A methionine, the first of two that lie between a pair of prolines, marks the loop at one side of this binding site on CheW, a chemotaxis coupling protein, here from Pseudomonadaceae. From that loop a largely nonpolar surface runs across several strands toward a helix near the end of the chain.

The target's sequence: MNPAVASVLEPGAQSSGDSEPSQFLTFTSSRETYAIDTLCVREIIEYGQVTQVPMMPDFIRGVINLRGAVVPVIDLQARFSRGITRPGSRTCIVILEVLQDGDSQVLGIVVDSVSEVIEIDLADIKPAPVIGNRIRGDFIRGMVRVRGEFLTLLQVDQVLCVSEIAGQLH

The starting design, an 81-residue minibinder: QNKKAAKALAVILFYIGIKLFDVAIENDISEEDFEKELKKFLKKFKKTYKGSAFAEIFSALFEFFVREYKRQRRRRRRRRR

Co-folded model of the target and the binder:
Amino acid sequence: MNPAVASVLEPGAQSSGDSEPSQFLTFTSSRETYAIDTLCVREIIEYGQVTQVPMMPDFIRGVINLRGAVVPVIDLQARFSRGITRPGSRTCIVILEVLQDGDSQVLGIVVDSVSEVIEIDLADIKPAPVIGNRIRGDFIRGMVRVRGEFLTLLQVDQVLCVSEIAGQLH
Amino acid sequence: QNKKAAKALAVILFYIGIKLFDVAIENDISEEDFEKELKKFLKKFKKTYKGSAFAEIFSALFEFFVREYKRQRRRRRRRRR
């Protein structure tokens, strides 16, 4: 887990000798609560100026400059086919590192707010329903109930998947 | 159908362009050399993807990355001083 994320959200989390994917960052998008594995989270920044890129679909909001690197920014709400995010005071960009076709990629996702880091027992993760999902089923890693609330755990590599788009070229 | 393929290509070129950009910045590549490498990269795709919609994508992304590279190089020079 990125030390900056740990120090902001859970300063003592680094003491665990278990690096298993049991810690998840929770956040909101379109009034729904989602979670992602903290192992792929590098940092969280306030939503700011995002430079638009010409000829992109709506879910590619643009790029930001992050300490000299150009990082693509994905509008998660738009990726879920719910229109472009209207930034508010709590809007954040969550910087992720994910594997795509064997290569590591750094990307940002726009979320409406970030909540907390929680521990999820893998045995408590249930498969997504076959029907009735509010987002594409292949975006869902699973579901878990935490303190009476259902969380949708995202399959981040599918949500951000460049290879899905490449398949449309052939 | 052609529009769908063009949008998909644009996204792919954008992601690869990002990788080229970041590698170039990390290795302190000149603006001129970055432009040459970007042209060489896009030329590979121009052989396969012909037509006005694709040509517009190549031009737009080339101009975007060249502009952003110049901007990033200017920021680095200012910080060194």
């Amino acid at each position: 887990m990125n030390p900056a994320v740990a120090s902001v959200l859970e300063p003592g989390a680094q003491s665990s000798g278990d690096s298993e994917p049991s810690q998840f960052l929770t956040f909101t998008s379109s009034r729904e609560t989602y979670a992602i594995d903290t192992l792929c989270v590098r940092e969280i920044i306030e939503y700011g100026q995002v430079t638009q890129v010409p000829m992109m679909p709506d879910f590619i909001r643009g790029v930001i400059n992050l300490r000299g690197a150009v990082v693509p920014v994905i509008d998660l709400q738009a990726r879920f086919s719910r229109g472009i995010t209207r930034p508010g005071s709590r809007t954040c960009i969550v910087i992720l590192e994910v594997l795509q076709d064997g290569d590591s990629q750094v990307l940002g996702i726009v979320v409406d707010s970030v909540s907390e880091v929680i521990e999820i027992d893998l045995a408590d993760i249930k498969p997504a329903p076959v029907i009735g999902n509010r987002i594409r089923g292949d975006f869902i890693r699973g579901m878990v109930r935490v303190r009476g609330e259902f969380l949708t755990l995202l399959q981040v590599d599918q949500v951000l998947c460049v290879s899905e788009i490449a398949g449309q070229l052939h | 159908q052609n529009k769908k393929a063009a949008k998909a290509l644009a996204v792919i070129l954008f992601y690869i362009g990002i990788k080229l950009f970041d590698v170039a910045i990390e290795n302190d590549i000149s603006e001129e050399d970055f432009e040459k490498e970007l042209k060489k990269f896009l030329k590979k795709f121009k052989k396969t993807y012909k037509g006005s919609a694709f040509a517009e994508i190549f031009s737009a992304l080339f101009e975007f990355f060249v502009r952003e590279y110049k901007r990033q190089r200017r920021r680095r020079r200012r910080r060194r001083r």

The binder met this surface mainly with its first and third helices. Each mutant was made from the best design so far, called the parent, and compared with it. All structures and changes in binding described here were predicted by computation, and none was observed in an experiment.

## Position 64

The first mutant had methionine in place of Phe64, a third-helix residue whose ring lay against the target's Thr51, Val53, Pro54 and Val63. The predicted effect on binding was a severe impairment. No reliable bound arrangement emerged, and the starting design remained the parent. Methionine is also hydrophobic, so the inference is that this patch needed the breadth and rigidity of the ring.

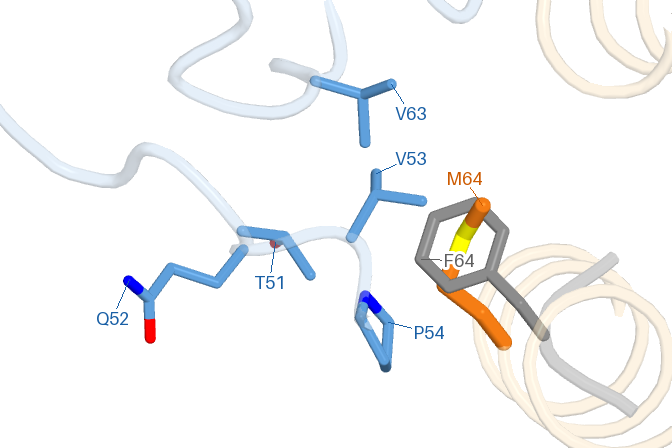
Methionine in place of binder Phe64 near the target's Thr51, Val53, Pro54 and Val63, with the old side chain gray, the new one orange and target residues blue. Dashes in these pictures mark polar contacts in a single prediction; some don't hold up in repeat predictions, and the text doesn't count them.

## Position 7

Methionine was put in place of Lys7, which stood on the first helix without any lasting contact with the target. The thing to know about this substitution is that it strengthened the predicted interaction. Met7 settled against the target's Met56 and Pro57, although the binder's Gln72 lost a hydrogen bond to the backbone of target Gly68. An uncharged chain of similar length probably suited the nonpolar loop better than lysine did. This mutant became the parent.

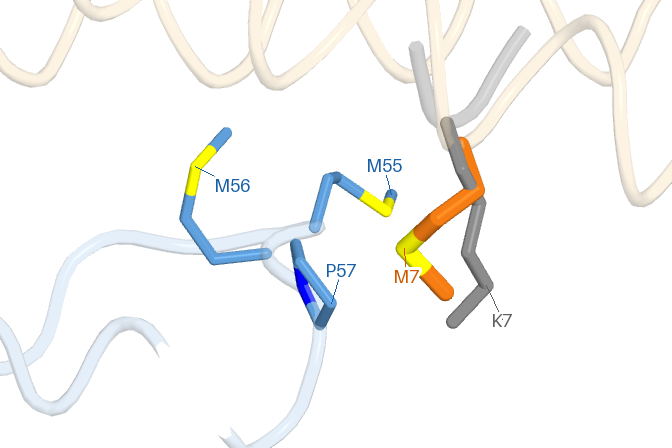
Methionine in place of binder Lys7, with the target's Met55, Met56 and Pro57.

## Position 57

Consider next valine in place of Ile57, which rested on the target's Met55 from the third helix. It helped binding in the model and was carried forward. Yet the shorter side chain only grazed Met55, and elsewhere the binder's Ile12 and Leu61 lost touch with the target's Leu169 and Met56, respectively. The contacts did not explain the gain.

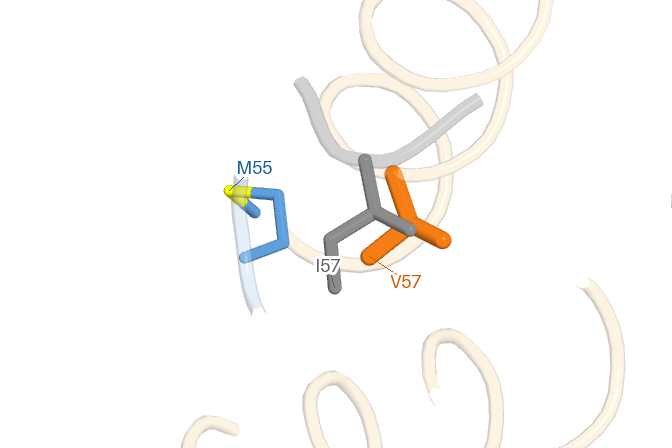
Valine in place of binder Ile57, beside the target's Met55.

## Positions 10 and 21

This mutant had glutamine in place of Ala10 and alanine in place of Phe21, both on the first helix. Ala10 had sat against the target's Met55, and Phe21 against its Val70. The probable result was a large loss of binding, and the pair was discarded. The complex could not be modelled with confidence. Glutamine may have crowded a close fit, or removing the ring may have uncovered Val70, but the two effects could not be separated.

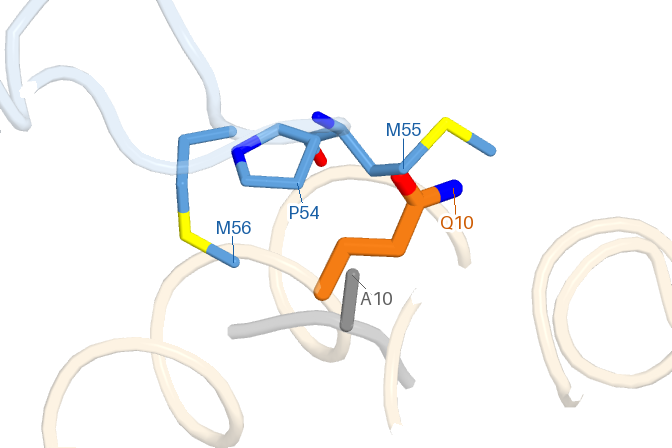
Glutamine in place of binder Ala10, laid onto the parent's pose, with the target's Pro54, Met55 and Met56.

## Position 25

Leucine was tried in place of Ile25, a first-helix residue that just brushed the target's Gly68. This substitution left the predicted interaction essentially alone, and the parent stood. Leucine made equally faint contact, while the binder's Ile18 and Gln72 picked up packing against the target's Pro72 and Val70, respectively. Exchanging isomers at the rim apparently mattered little.

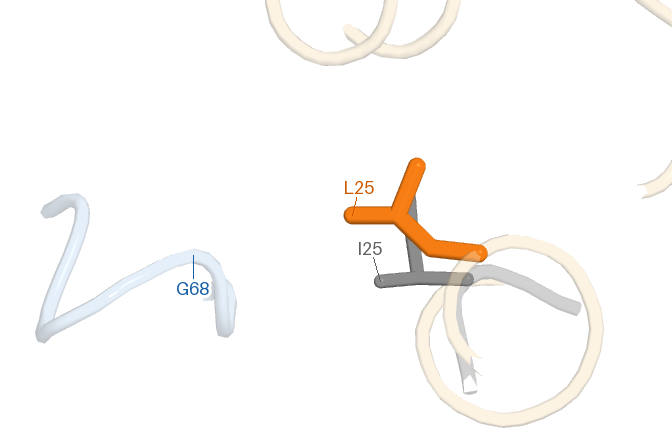
Leucine in place of binder Ile25, near the target's Gly68.

## Positions 22, 68 and 72

Here the substitutions were serine in place of Asp22, aspartate in place of Glu68 and asparagine in place of Gln72. Asp22 had hydrogen-bonded to the backbone of the target's Val70. On the third helix, Glu68 had skimmed target Thr51, and Gln72 had hydrogen-bonded to target Asn65. Together the changes hurt computed binding badly and were dropped. No dependable pose was found. Each shortened a polar side chain, which may have put hydrogen-bond partners out of reach, though none could be blamed individually.

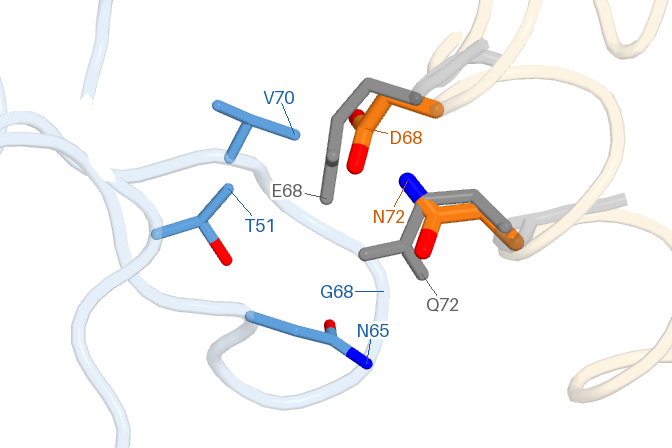
Asparagine in place of binder Gln72 and aspartate in place of Glu68, laid onto the parent's pose, with the target's Thr51, Asn65, Gly68 and Val70.

## Position 15

Tryptophan went in place of Tyr15, which reached from the first helix to the target's Gln105 and Val162. For binding, this was probably a wash, and tyrosine stayed. The larger ring kept those neighbors, added the target's Ile60, Pro72 and Leu107, and formed a hydrogen bond to Gln105. There was evidently room for it, but more extensive contact brought no predicted benefit.

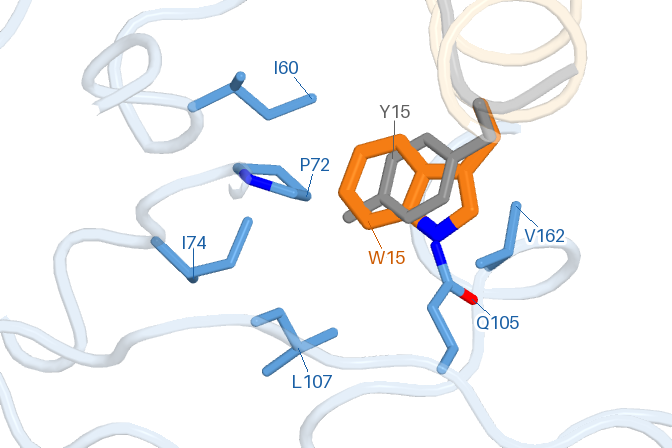
Tryptophan in place of binder Tyr15, among the target's Ile60, Pro72, Gln105, Leu107 and Val162.

## Positions 12 and 22

The next mutant carried asparagine in place of both Ile12 and Asp22. Ile12 had leaned on Ala166 in the target's helix, and Asp22 had hydrogen-bonded to the backbone of target Val70. The pair strengthened the modelled interaction and gave a new parent. Asn12 still touched Ala166, while Asn22 retained the hydrogen bond and also lay against the target's Ala69. A neutral amide can donate as well as accept hydrogen bonds and is less costly to bury than a carboxylate. That may have helped at position 22, but neither substitution was tested alone.

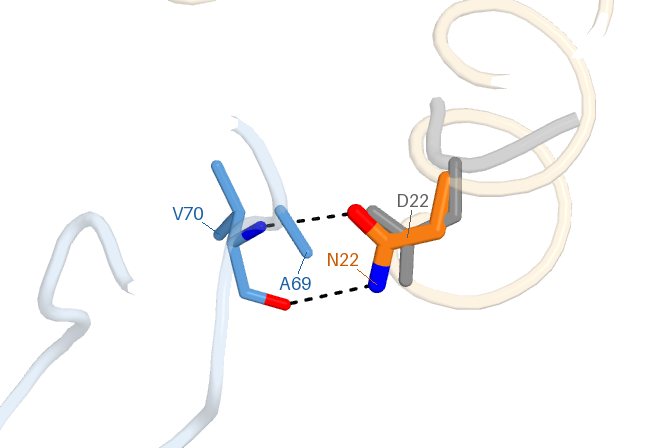
Asparagine in place of binder Asp22, with the target's Ala69 and Val70.

## Position 22

Take now methionine in place of Asn22, the residue that touched the target's Ala69 and bonded to its Val70 backbone. It hurt predicted binding, so asparagine was retained. Met22 still covered Ala69, and the binder's Arg75 gained contact with target Asn65, but the hydrogen bond was gone. The strand's backbone probably needed the polar partner that aspartate and asparagine had both supplied.

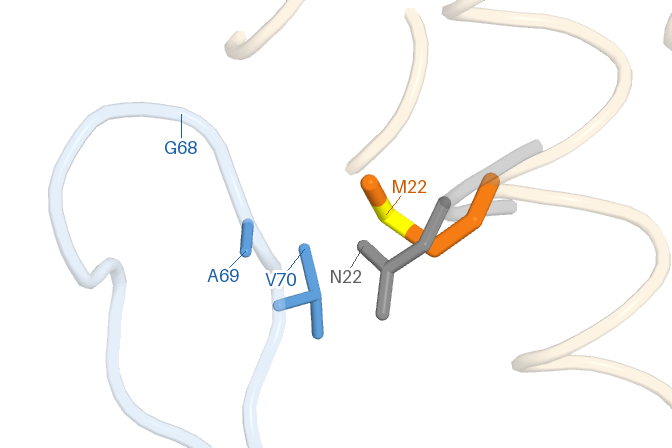
Methionine in place of binder Asn22, with the target's Gly68, Ala69 and Val70.

## Positions 11 and 64

Alanine in place of Val11 was combined with methionine in place of Phe64. Val11, on the first helix, had nestled among the target's Pro57, Ile60 and Ile165, while Phe64 had covered its Val53, Pro54 and Val63. The computed outcome was a severe impairment, and the parent was unchanged. The model could not place this mutant reliably. Because Met64 alone had done the same to the starting design, the result said little about alanine at position 11.

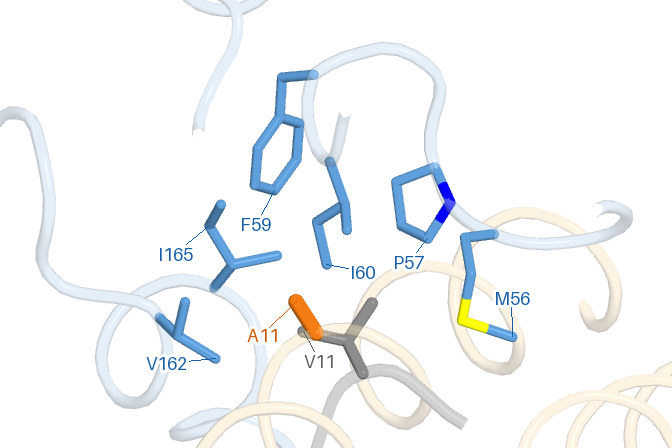
Alanine in place of binder Val11, with target residues including Pro57, Ile60 and Ile165.

## Positions 5, 25 and 60

This mutant had arginine in place of Ala5, leucine in place of Ile25 and lysine in place of Ala60. On the first helix, Ala5 and Ile25 had made only glancing contact with the target's Leu169 and Gly68, respectively. On the third, Ala60 had rested on target Pro54. The combination strengthened the predicted interaction and became the parent.

Arg5 and Leu25 stayed marginal, but Lys60 extended across the target's Pro54 and Met55. The binder's Arg75 also met target Asn65, and its Arg76 hydrogen-bonded to the backbone of target Gly68. Lysine's hydrocarbon stem can cover a nonpolar loop while its charge remains in water, a plausible but unproven source of the gain. Leu25 alone had earlier made little difference.

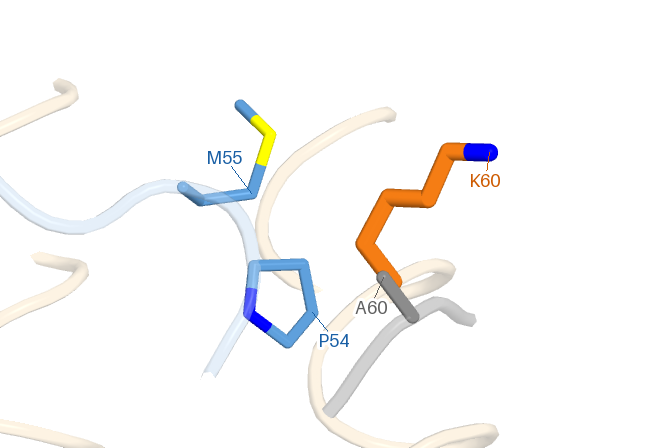
Lysine in place of binder Ala60, with the target's Pro54 and Met55.

## Positions 11, 19 and 76

Next came tyrosine in place of Val11, glutamate in place of Lys19 and isoleucine in place of Arg76. Val11 had fitted against the target's Pro57, Ile60 and Ile165, Lys19 had lain along its Gln105, and Arg76 had bonded to its Gly68 backbone. These changes did great harm to modelled binding and were not kept.

Tyr11 added the target's Phe59 and Val162 to valine's contacts, but Glu19 and Ile76 had no stable partners, and the binder's Ile18 left target Pro72. The bulky ring may have displaced the first helix. The lost hydrogen bond, or a negative charge near the target's Asp103, could also have contributed.

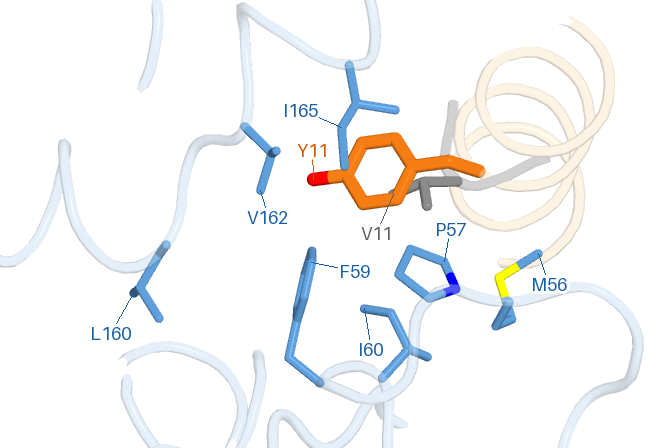
Tyrosine in place of binder Val11, with target residues including Pro57, Phe59, Ile60, Val162 and Ile165.

## Position 1

Serine was put in place of Gln1, at the binder's amino terminus, which made no sustained contact with the target. The predicted effect was negligible, and the parent was kept. Serine likewise stayed clear of the target, which probably accounted for the indifference.

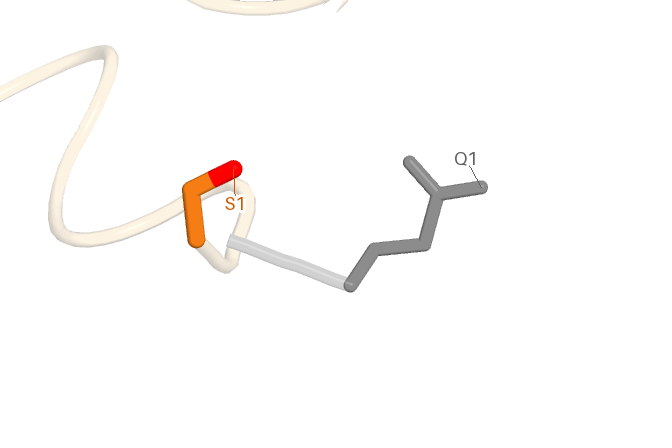
Serine in place of binder Gln1, with the parent laid onto the new pose and no target residue near enough to be drawn.

## Positions 14, 18 and 68

This mutant had valine in place of Phe14, methionine in place of Ile18 and histidine in place of Glu68. From the first helix, Phe14 had filled the space among the target's Val53, Met56, Ile60, Val63 and Pro72, and Ile18 had also pressed on Pro72. Glu68 had lightly touched target Thr51. The set greatly weakened the computed interaction and was rejected.

Val14 reached only Met56, Met18 shifted to target Val70, and His68 lay against Thr51 and Val70. The binder's Arg75 also lost target Asn65. Emptying the hydrophobic space around position 14 was the likeliest cause, although no mutant isolated it.

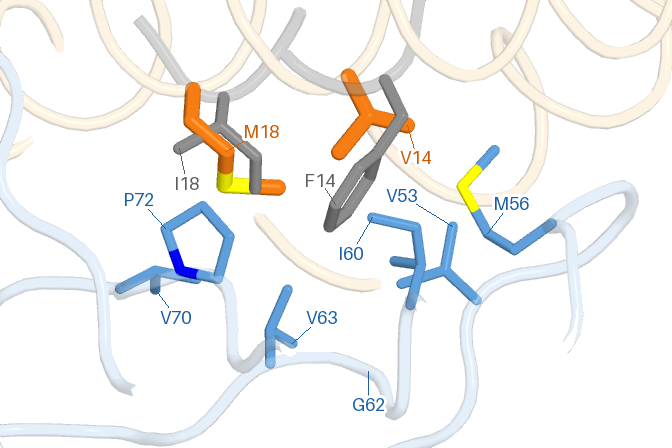
Valine in place of binder Phe14 and methionine in place of Ile18, with target residues including Val53, Met56, Ile60, Val63, Val70 and Pro72.

## Positions 15 and 74

Consider methionine in place of Tyr15, together with glycine in place of Arg74. In this parent, Tyr15 touched the target's Ile60, Pro72, Leu107 and Ile165 and hydrogen-bonded to its Leu160 backbone, whereas Arg74 had no regular partner on the target. Predicted binding hardly changed, and the parent stayed. Met15 contacted the target's Pro72 and Val162 without the hydrogen bond, Gly74 remained outside the interface, and the binder's Ala8 met target Ala166. As the tryptophan mutant had suggested, position 15 seemed to tolerate various large, mostly nonpolar side chains.

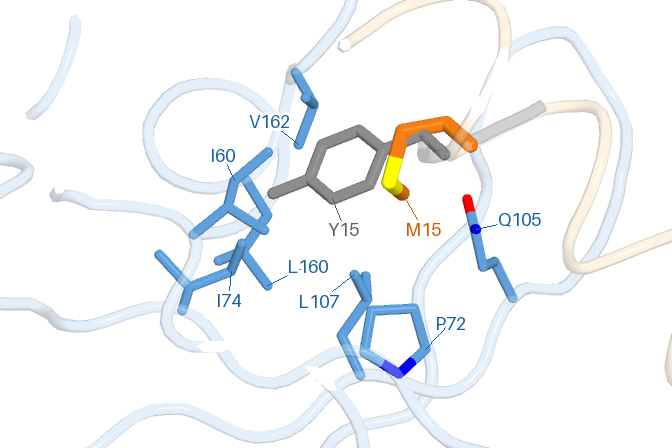
Methionine in place of binder Tyr15, with target residues including Ile60, Pro72, Leu107, Leu160 and Val162.

## The resulting design

The best design overall carried Arg5, Met7, Asn12, Asn22, Leu25, Val57 and Lys60. It was predicted to bind far better than the starting design, with a confidently modelled interface.

Its sequence: QNKKRAMALAVNLFYIGIKLFNVALENDISEEDFEKELKKFLKKFKKTYKGSAFAEVFSKLFEFFVREYKRQRRRRRRRRR

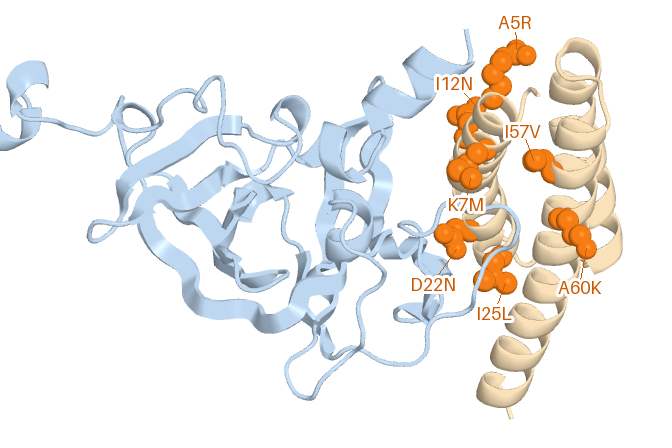
The whole final complex, with the target pale blue, the binder pale orange and the side chains that differ from the start as orange spheres.

The predictions favored a hydrophobic center, with binder Phe64 over the target's Val53 and Pro54 and, on less direct evidence, Phe14 among its Val53, Met56, Ile60, Val63 and Pro72. Around these, the best design kept a compact Val11 against target Pro57, Ile60 and Ile165, and nonpolar Ile18 and Phe21 on target Pro72 and Val70. Position 15 accepted tyrosine, tryptophan or methionine. Along the target's methionine loop, the model preferred methionine to lysine at binder position 7 and valine to isoleucine at 57, and lysine at 60 belonged to a favorable combination.

At the polar edge, the predictions favored a hydrogen-bonding side chain such as asparagine at binder position 22, facing the backbone of target Val70. Gln72 and Arg76 were long enough to reach the target's Asn65 and Gly68 backbone. The clearest things to avoid were methionine at binder positions 64 and 22. Shrinking Phe14 or Phe21, enlarging Ala10 or Val11, shortening the polar side chains and reversing the charge at 19 were also suspect, though each was tried only alongside other substitutions.